Researcher: The target is Hap31p from Debaryomycetaceae: MNQQNARDIELREQDRWLPIANVARIMKNTLPPTAKVSKDAKECMQECVSEFISFITSEASDKCLKEKRKTINGEDILYSMYDLGFENYAEVLKIYLAKYREARK

The starting design is a 64-residue minibinder: MSSSSKTLEKFIELVISVSVAVLLILIIPAEDGGDDEEDIDEIVDEAIEVLKEKAEEFMEELAQ

A model of the two together, with the target as the first chain:
């Protein structure tokens, strides 16, 4: 059961282990190239995004641990967003998840 | 209704929209076990297109 110990460590630290290449690609390509206007505003947005994601995933991780699950799934994220008052944004995420699941059928 | 309130609204909307796209990327590996890098790339590209529009709206509000 040596693999279970490594998985338990991953669950505790999931909010630090973003898929960095994909996150960087989103943030790099989301801001216009003319974002020279403010380097500080770009950094502020990156910090706000990181804090928001940590906020949502921490709630989902706490619930996951209470239910003795090792990994966070899409429903965990959706429930956390609903519980924390981001229901409109949770509906958007739900639509994208449904599109992804349909494309996989 | 104040114009600085519009700028803050656009900024918050952008932050949350980027965050939702990132959360989607986190969800996909948890569901599929990670053998679908090409599908993740497609989803990221689609999200970037939507996010570019929101980023332009925010930059326009800043320039006012």

What does the site look like?

Modeller: It is mostly helical. The binder's first helix lies along hydrophobic target residues, including Met45, Val49, Phe52, Ile77 and Leu93. Its second helix meets the target's Ile26, Thr30 and Tyr100, with Arg25 and Arg104 offering positive charge. Every structure and outcome here is a computational prediction, and none comes from an assay.

Researcher: Does Ile25Glu/Asp39Leu in the binder weaken or strengthen binding?

Modeller: It greatly strengthens predicted binding. Ile25 lay against the target's Pro19, Asn22 and Ile26, whereas glutamate hydrogen-bonds to Asn22 and forms a salt bridge with Arg25. In the second helix, position 39 trades a salt bridge to target Arg104 for packing against Tyr100, Ala103 and Arg104. Either swap could drive the gain. This candidate becomes the baseline, the design that further swaps build on.

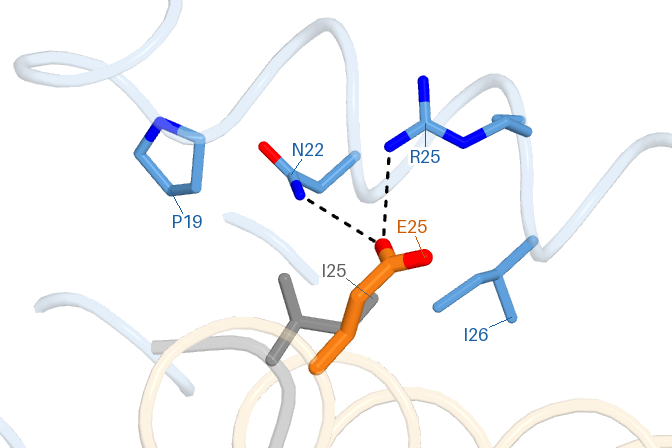
Ile25Glu, with the old side chain gray, the new one orange, and target Pro19, Asn22, Arg25 and Ile26 blue. Throughout, dashed lines are the polar contacts of just the one model drawn; the text counts only contacts that most of the models share.

Researcher: Does Val20Phe/Ala21Phe/Ile28Phe/Leu39Trp improve affinity?

Modeller: No, predicted affinity drops sharply. Val20 touched target Tyr89 and Leu93, Ala21 touched target Ile26, and Ile28 and Leu39 shared target Tyr100. Four aromatic replacements may overcrowd the interface, but the candidate cannot be placed reliably, so its contacts are unknown.

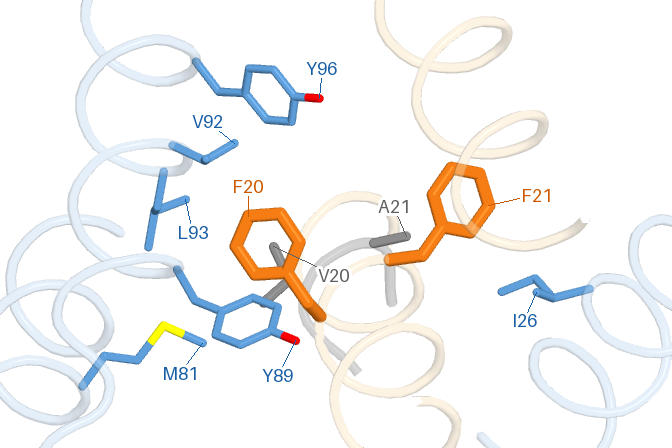
Val20Phe and Ala21Phe with target Ile26, Tyr89 and Leu93.

Researcher: Can I order Leu23Val/Leu24Phe/Leu26Asn/Ile28Met without worrying about losing binding?

Modeller: No, binding is expected to fall steeply. In the baseline, Leu23 rests on target Ile53 and Ile77, Leu24 on target Leu93, Tyr96 and Leu97, and Ile28 on target Tyr100, while Leu26 makes little contact. No dependable bound structure emerges. Reshaping this much of the first helix may spoil its fit.

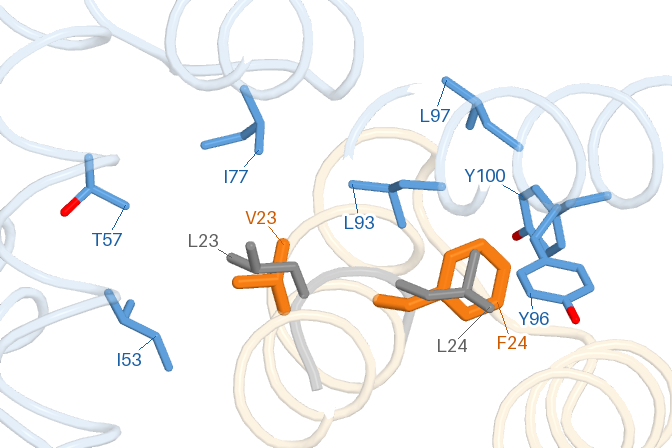
Leu24Phe and Leu23Val with target Ile53, Ile77, Leu93 and Tyr96.

Researcher: Is Leu24Lys/Leu39Ile/Ala47Leu an improvement over the baseline?

Modeller: No, it is a large predicted step backward, and the binder's placement becomes uncertain. Lysine would bring charge into the hydrophobic patch holding Leu24, a plausible cost. Branching at position 39 or added bulk where Ala47 meets target Tyr96 could also contribute.

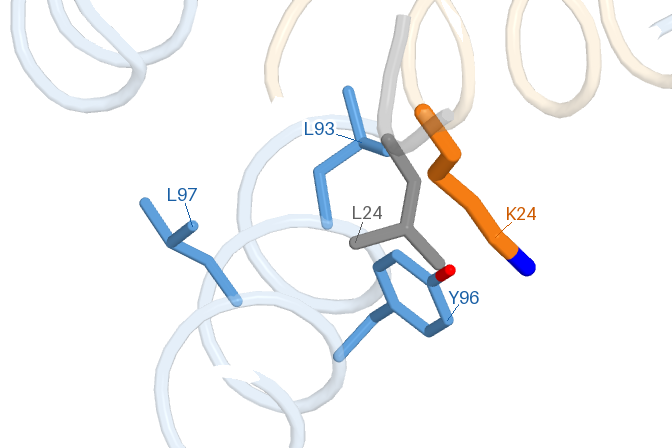
Leu24Lys with target Leu93, Tyr96 and Leu97.

Researcher: Does binding survive Leu23Ile/Glu46Asp/Lys52His intact?

Modeller: No, modelled binding weakens greatly. Position 23 keeps target Ile53 but exchanges Ile77 for Leu93. Glu46 lay on target Tyr96 and paired with Lys99, while the shorter aspartate loses the salt bridge and only grazes the ring. Position 52 still meets target Thr30. Shape and reach seem to matter even in conservative swaps.

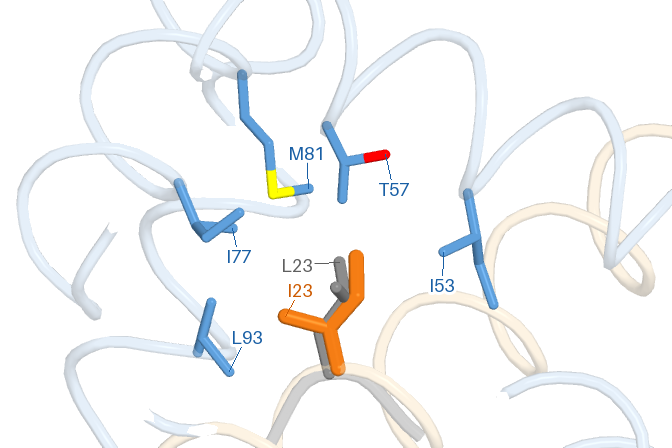
Leu23Ile with target Ile53, Ile77 and Leu93.

Researcher: Does Val18Ile/Ala30Gln/Asp32Ser/Ile48Glu represent an improvement in binding?

Modeller: Yes, a predicted improvement, and it becomes the baseline. The larger Ile18 keeps target Val49 and adds Met27. Gln30 hydrogen-bonds to the backbone of target Ile72, where alanine had no lasting contact. Glu48 leaves target Ile26 but hydrogen-bonds to Asn29. Together these apparently outweigh position 32 losing its salt bridge to target Arg104.

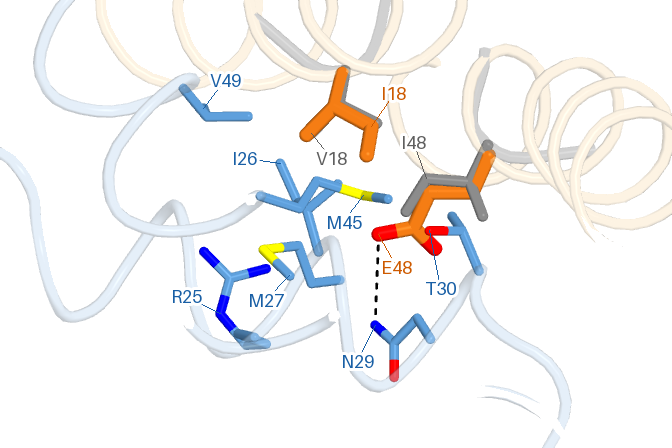
Ile48Glu and Val18Ile with target Met27, Asn29, Thr30 and Val49.

Researcher: Does Leu14Tyr/Val22Ile weaken or strengthen binding?

Modeller: It weakens predicted binding severely. Tyr14 keeps target Met45 and adds Thr30 and Leu31, but Ile22 loses valine's contacts with target Asn22 and Ile26. The binder's Glu48 also loses packing. These mixed changes do not readily explain so large a drop.

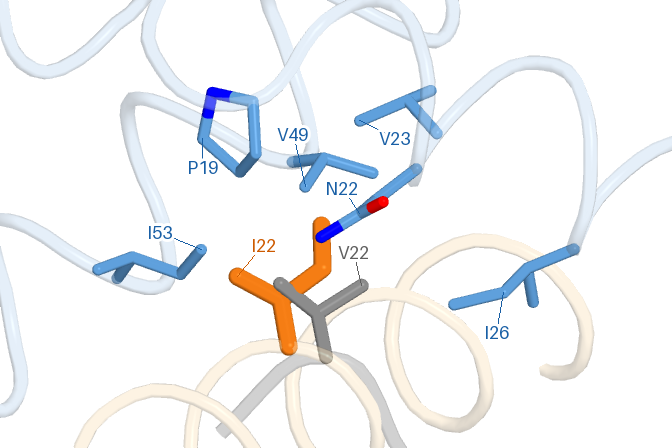
Val22Ile with target Pro19, Asn22, Ile26 and Ile53.

Researcher: Does Leu14Tyr/Val50Phe/Leu51Pro improve affinity?

Modeller: Yes, computed affinity improves, and all three swaps join the baseline. Tyr14 now hydrogen-bonds to target Thr30 while lying against Leu31 and Met45. Val50 only brushed target Tyr96, whereas phenylalanine reaches Tyr89 and Val92. Pro51 keeps target Thr30 and adds Ile26, although proline usually strains a helix. Tyr14 was in the previous candidate too, so the accompanying swaps evidently matter.

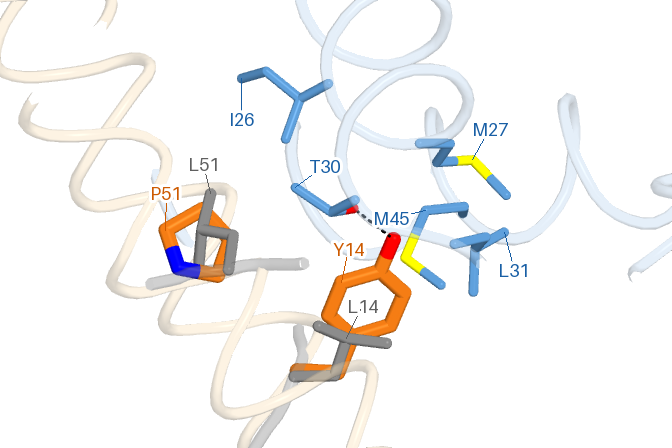
Leu14Tyr and Leu51Pro with target Ile26, Thr30, Leu31 and Met45.

Researcher: Can I order Ser32Gln/Asp36Tyr/Glu46Tyr without risking binding?

Modeller: No, binding is expected to drop heavily, and no trustworthy arrangement emerges. Ser32 made little contact, but the loop residue Asp36 hydrogen-bonded to target Tyr100, and Glu46 paired with target Lys99. Replacing both acids with bulky neutral rings probably suits this positively charged region poorly.

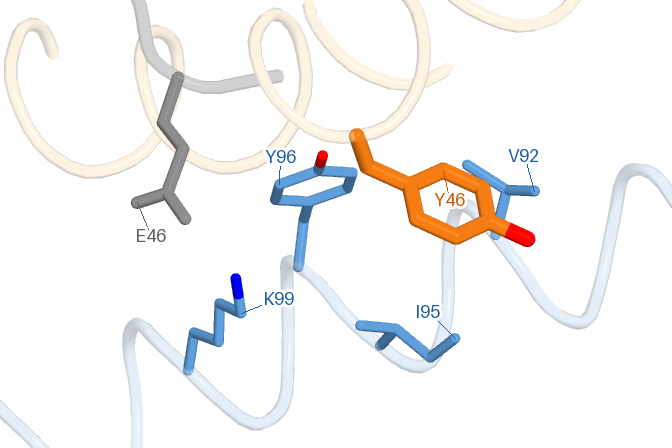
Glu46Tyr laid onto the earlier design's pose, with target Tyr96 and Lys99.

Researcher: Is Ile16Trp/Ile18Thr/Leu39Met/Met59Phe an improvement over the baseline?

Modeller: No, the prediction is far worse. Trp16 keeps target Tyr89 but loses Phe52 and Phe86. Ile18 touched target Val23, Ile26, Met45 and Val49, and the smaller, polar threonine retains only Val49. Met39 keeps leucine's partners and Phe59 gains some, so lost packing along the first helix is the likelier cause.

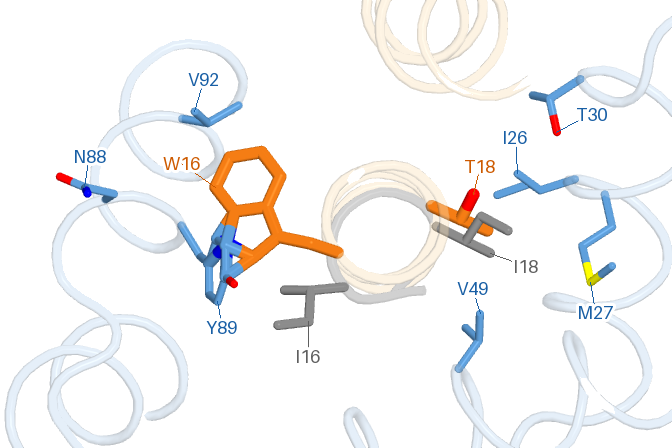
Ile18Thr and Ile16Trp with target Ile26, Val49 and Tyr89.

Researcher: Does binding survive Lys6Arg/Ala21Val/Leu26Glu/Pro29Arg intact?

Modeller: Yes, and it is predicted to improve, making this the baseline. Val21 settles against target Ile26, which alanine hardly reached. Glu26 lies against target Trp17, where leucine had no stable partner. Neither arginine makes a lasting contact, though removing proline may steady the first helix. No swap can be credited alone.

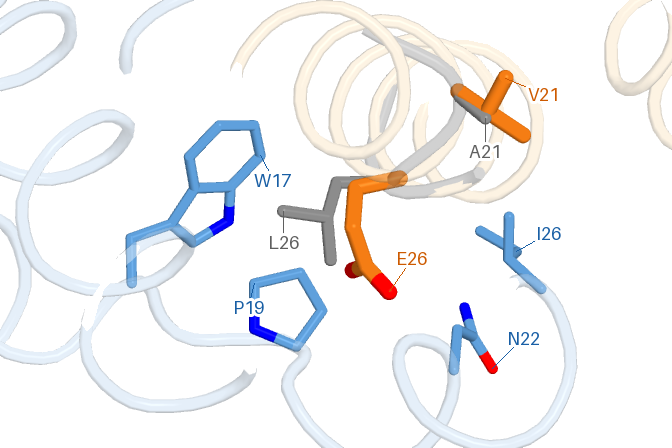
Leu26Glu and Ala21Val with target Trp17 and Ile26.

Researcher: Does Gln30Glu/Pro51Val represent an improvement?

Modeller: No, modelled binding is about the same, so the baseline stays. Position 30 loses its hydrogen bond to the backbone of target Ile72, while Val51 meets target Ile26 and Thr30 as proline did. That bond may be dispensable, or valine may offset its loss.

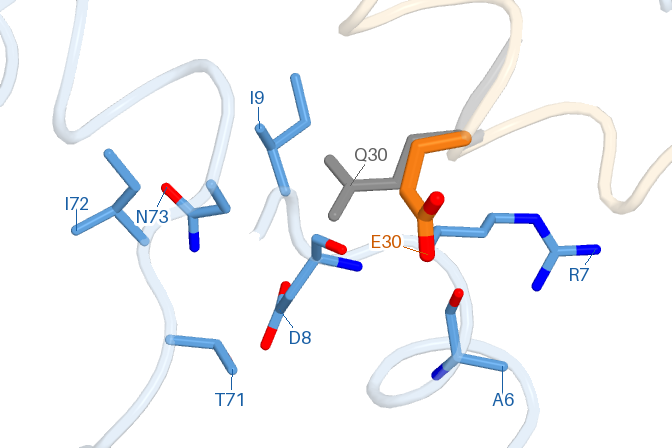
Gln30Glu with target Thr71, Ile72 and Asn73.

Researcher: Does Tyr14Ile/Glu25Lys/Glu26Asn/Asp36Leu weaken or strengthen binding?

Modeller: It weakens predicted binding. Lys25 gives up glutamate's bonds to target Asn22 and Arg25 and sets a positive charge beside that arginine. Ile14 loses the hydrogen bond to target Thr30, and Leu36 loses the polar links to target Tyr100 and Arg104. Asn26 gains a hydrogen bond to the backbone of target Trp17, apparently too little to compensate.

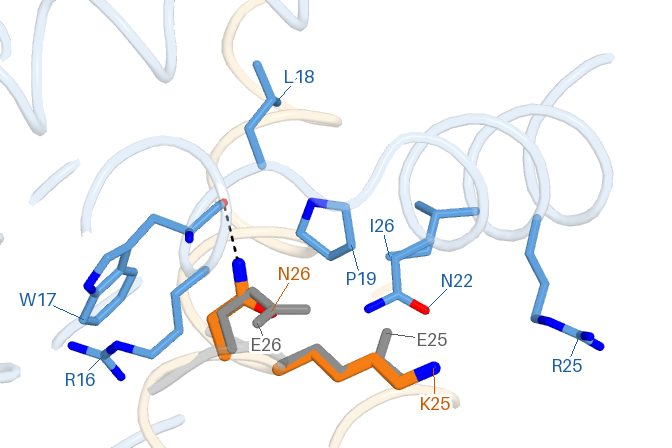
Glu26Asn and Glu25Lys with target Trp17, Asn22 and Arg25.

Researcher: Does Tyr14Gln/Leu24Ile/Phe50Tyr/Lys52Thr improve affinity?

Modeller: No, computed affinity falls a long way. Gln14 keeps only target Met45, and Ile24 no longer reaches target Leu97. Tyr50 loses phenylalanine's hold on target Tyr89 and Val92, perhaps because its hydroxyl fits poorly, and Thr52 merely skims target Thr30. All four lose contact, so the cost may be shared.

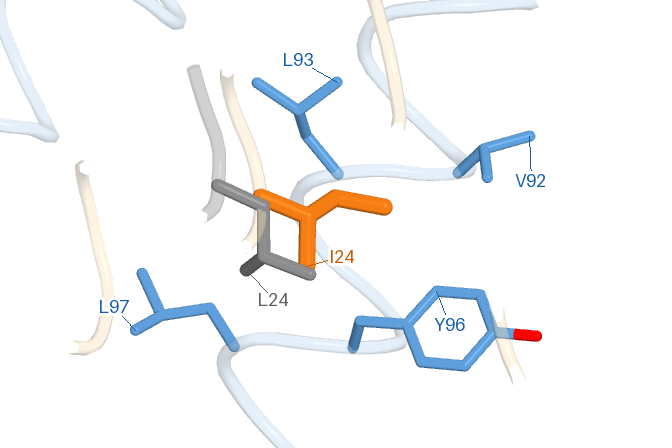
Leu24Ile with target Leu93, Tyr96 and Leu97.

Researcher: Can I order Glu13Asp/Val22Ile/Asp35Glu/Glu56Lys without losing binding?

Modeller: Yes, binding is expected to hold steady, though the baseline is unchanged. Asp13 hydrogen-bonds to target Tyr89, which glutamate scarcely touched, and positions 35 and 56 remain without regular partners. Ile22 keeps target Pro19 and Ile53 and this time adds Asn22, Val23 and Ile26. Its fit seems to depend on the surrounding sequence, so the earlier drop cannot simply be blamed on its size.

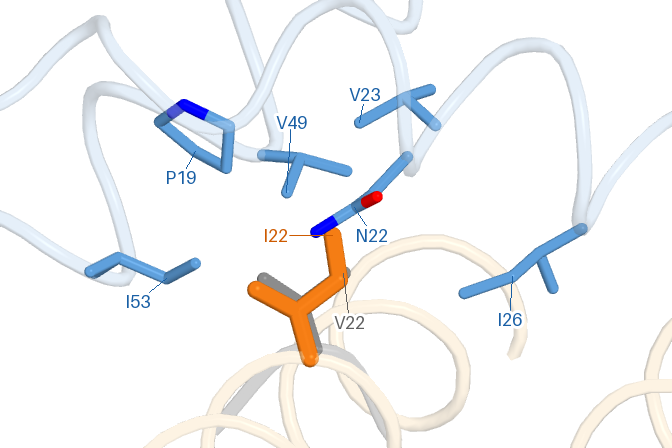
Val22Ile with target Pro19, Asn22, Val23, Ile26 and Ile53.

Researcher: Is Leu24Lys/Ile27Val an improvement over the baseline?

Modeller: No, it is a major predicted setback. Lys24 exchanges target Leu97 for Val92, and the shorter Val27 loses target Leu93. Both candidates carrying Lys24 fare badly, consistent with a penalty for charge among hydrophobic residues, although neither isolates that swap.

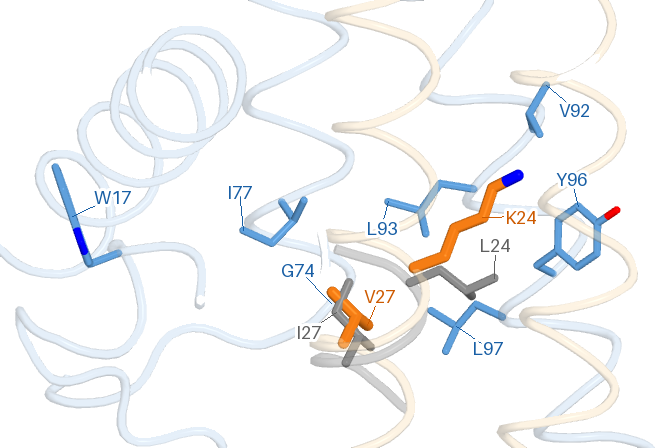
Ile27Val and Leu24Lys with target Ile77, Leu93, Tyr96 and Leu97.

Researcher: Does binding survive Val22Phe/Glu46Tyr/Ala47Glu/Ala55Asp intact?

Modeller: No, modelled binding weakens drastically. Phe22 adds target Leu18 and Asn22, but Tyr46 leaves target Tyr96 and Lys99 for Thr30, suggesting a displaced second helix. Ala47 and Ala55 sat against target Tyr96 and Thr30 respectively, and the acids replacing them lose those contacts, perhaps because such close spots suit small, uncharged side chains.

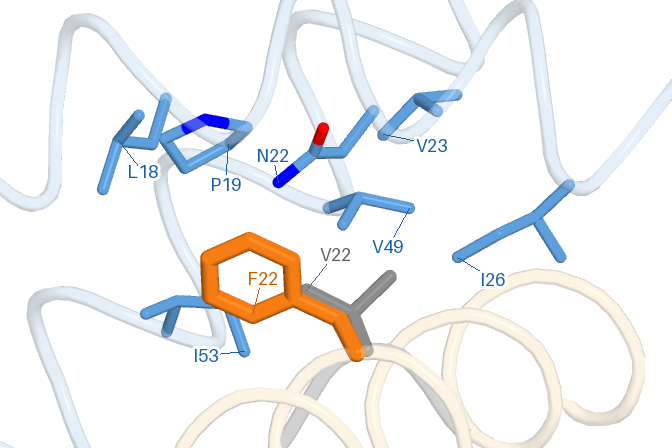
Val22Phe with target Leu18, Pro19, Asn22 and Ile53.

Researcher: Which design comes out best overall?

Modeller: The baseline established by Lys6Arg/Ala21Val/Leu26Glu/Pro29Arg, which also carries Ile25Glu/Asp39Leu, Val18Ile/Ala30Gln/Asp32Ser/Ile48Glu and Leu14Tyr/Val50Phe/Leu51Pro. It is predicted to bind far better than the start, with a confidently modelled interface.

Its sequence is: MSSSSRTLEKFIEYVISISVVVLLEEIIRQESGGDDEELIDEIVDEAEEFPKEKAEEFMEELAQ

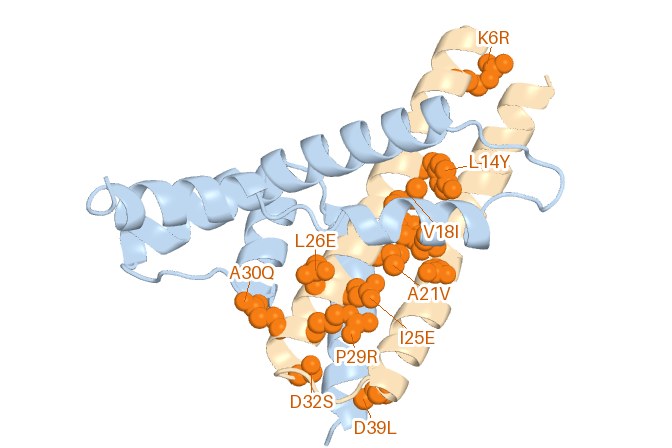
The whole final complex, with the target pale blue, the binder pale orange, and side chains that differ from the start as orange spheres.

Researcher: What does this target want from a binder?

Modeller: The predictions favor a first helix with closely fitted aliphatic side chains. Ile16 meets target Phe52 and Phe86, Ile18 and Val21 share target Ile26, and Leu23, Leu24 and Ile27 cover the target's Ile77, Leu93 and Leu97. Position 22 takes valine or, in some settings, isoleucine. Aromatics suit particular spots, with Tyr14 at target Thr30 and Phe50 at target Tyr89 and Val92. The second helix also supplies Leu39 against target Tyr100, and small alanines at 47 and 55.

Around that core, they favor acids that reach the target's positive charges: Glu25 and Glu48 for Arg25, Asp36 for Arg104, and Glu46 for Lys99.

They disfavor crowding the core with aromatics, putting polar or charged residues at binder positions 18 and 24, reversing the charge at 25, and shortening or removing the acid at 46. Even exchanging leucine for isoleucine at 23 or 24 deserves caution. Because the swaps come in groups, each of these preferences remains an inference.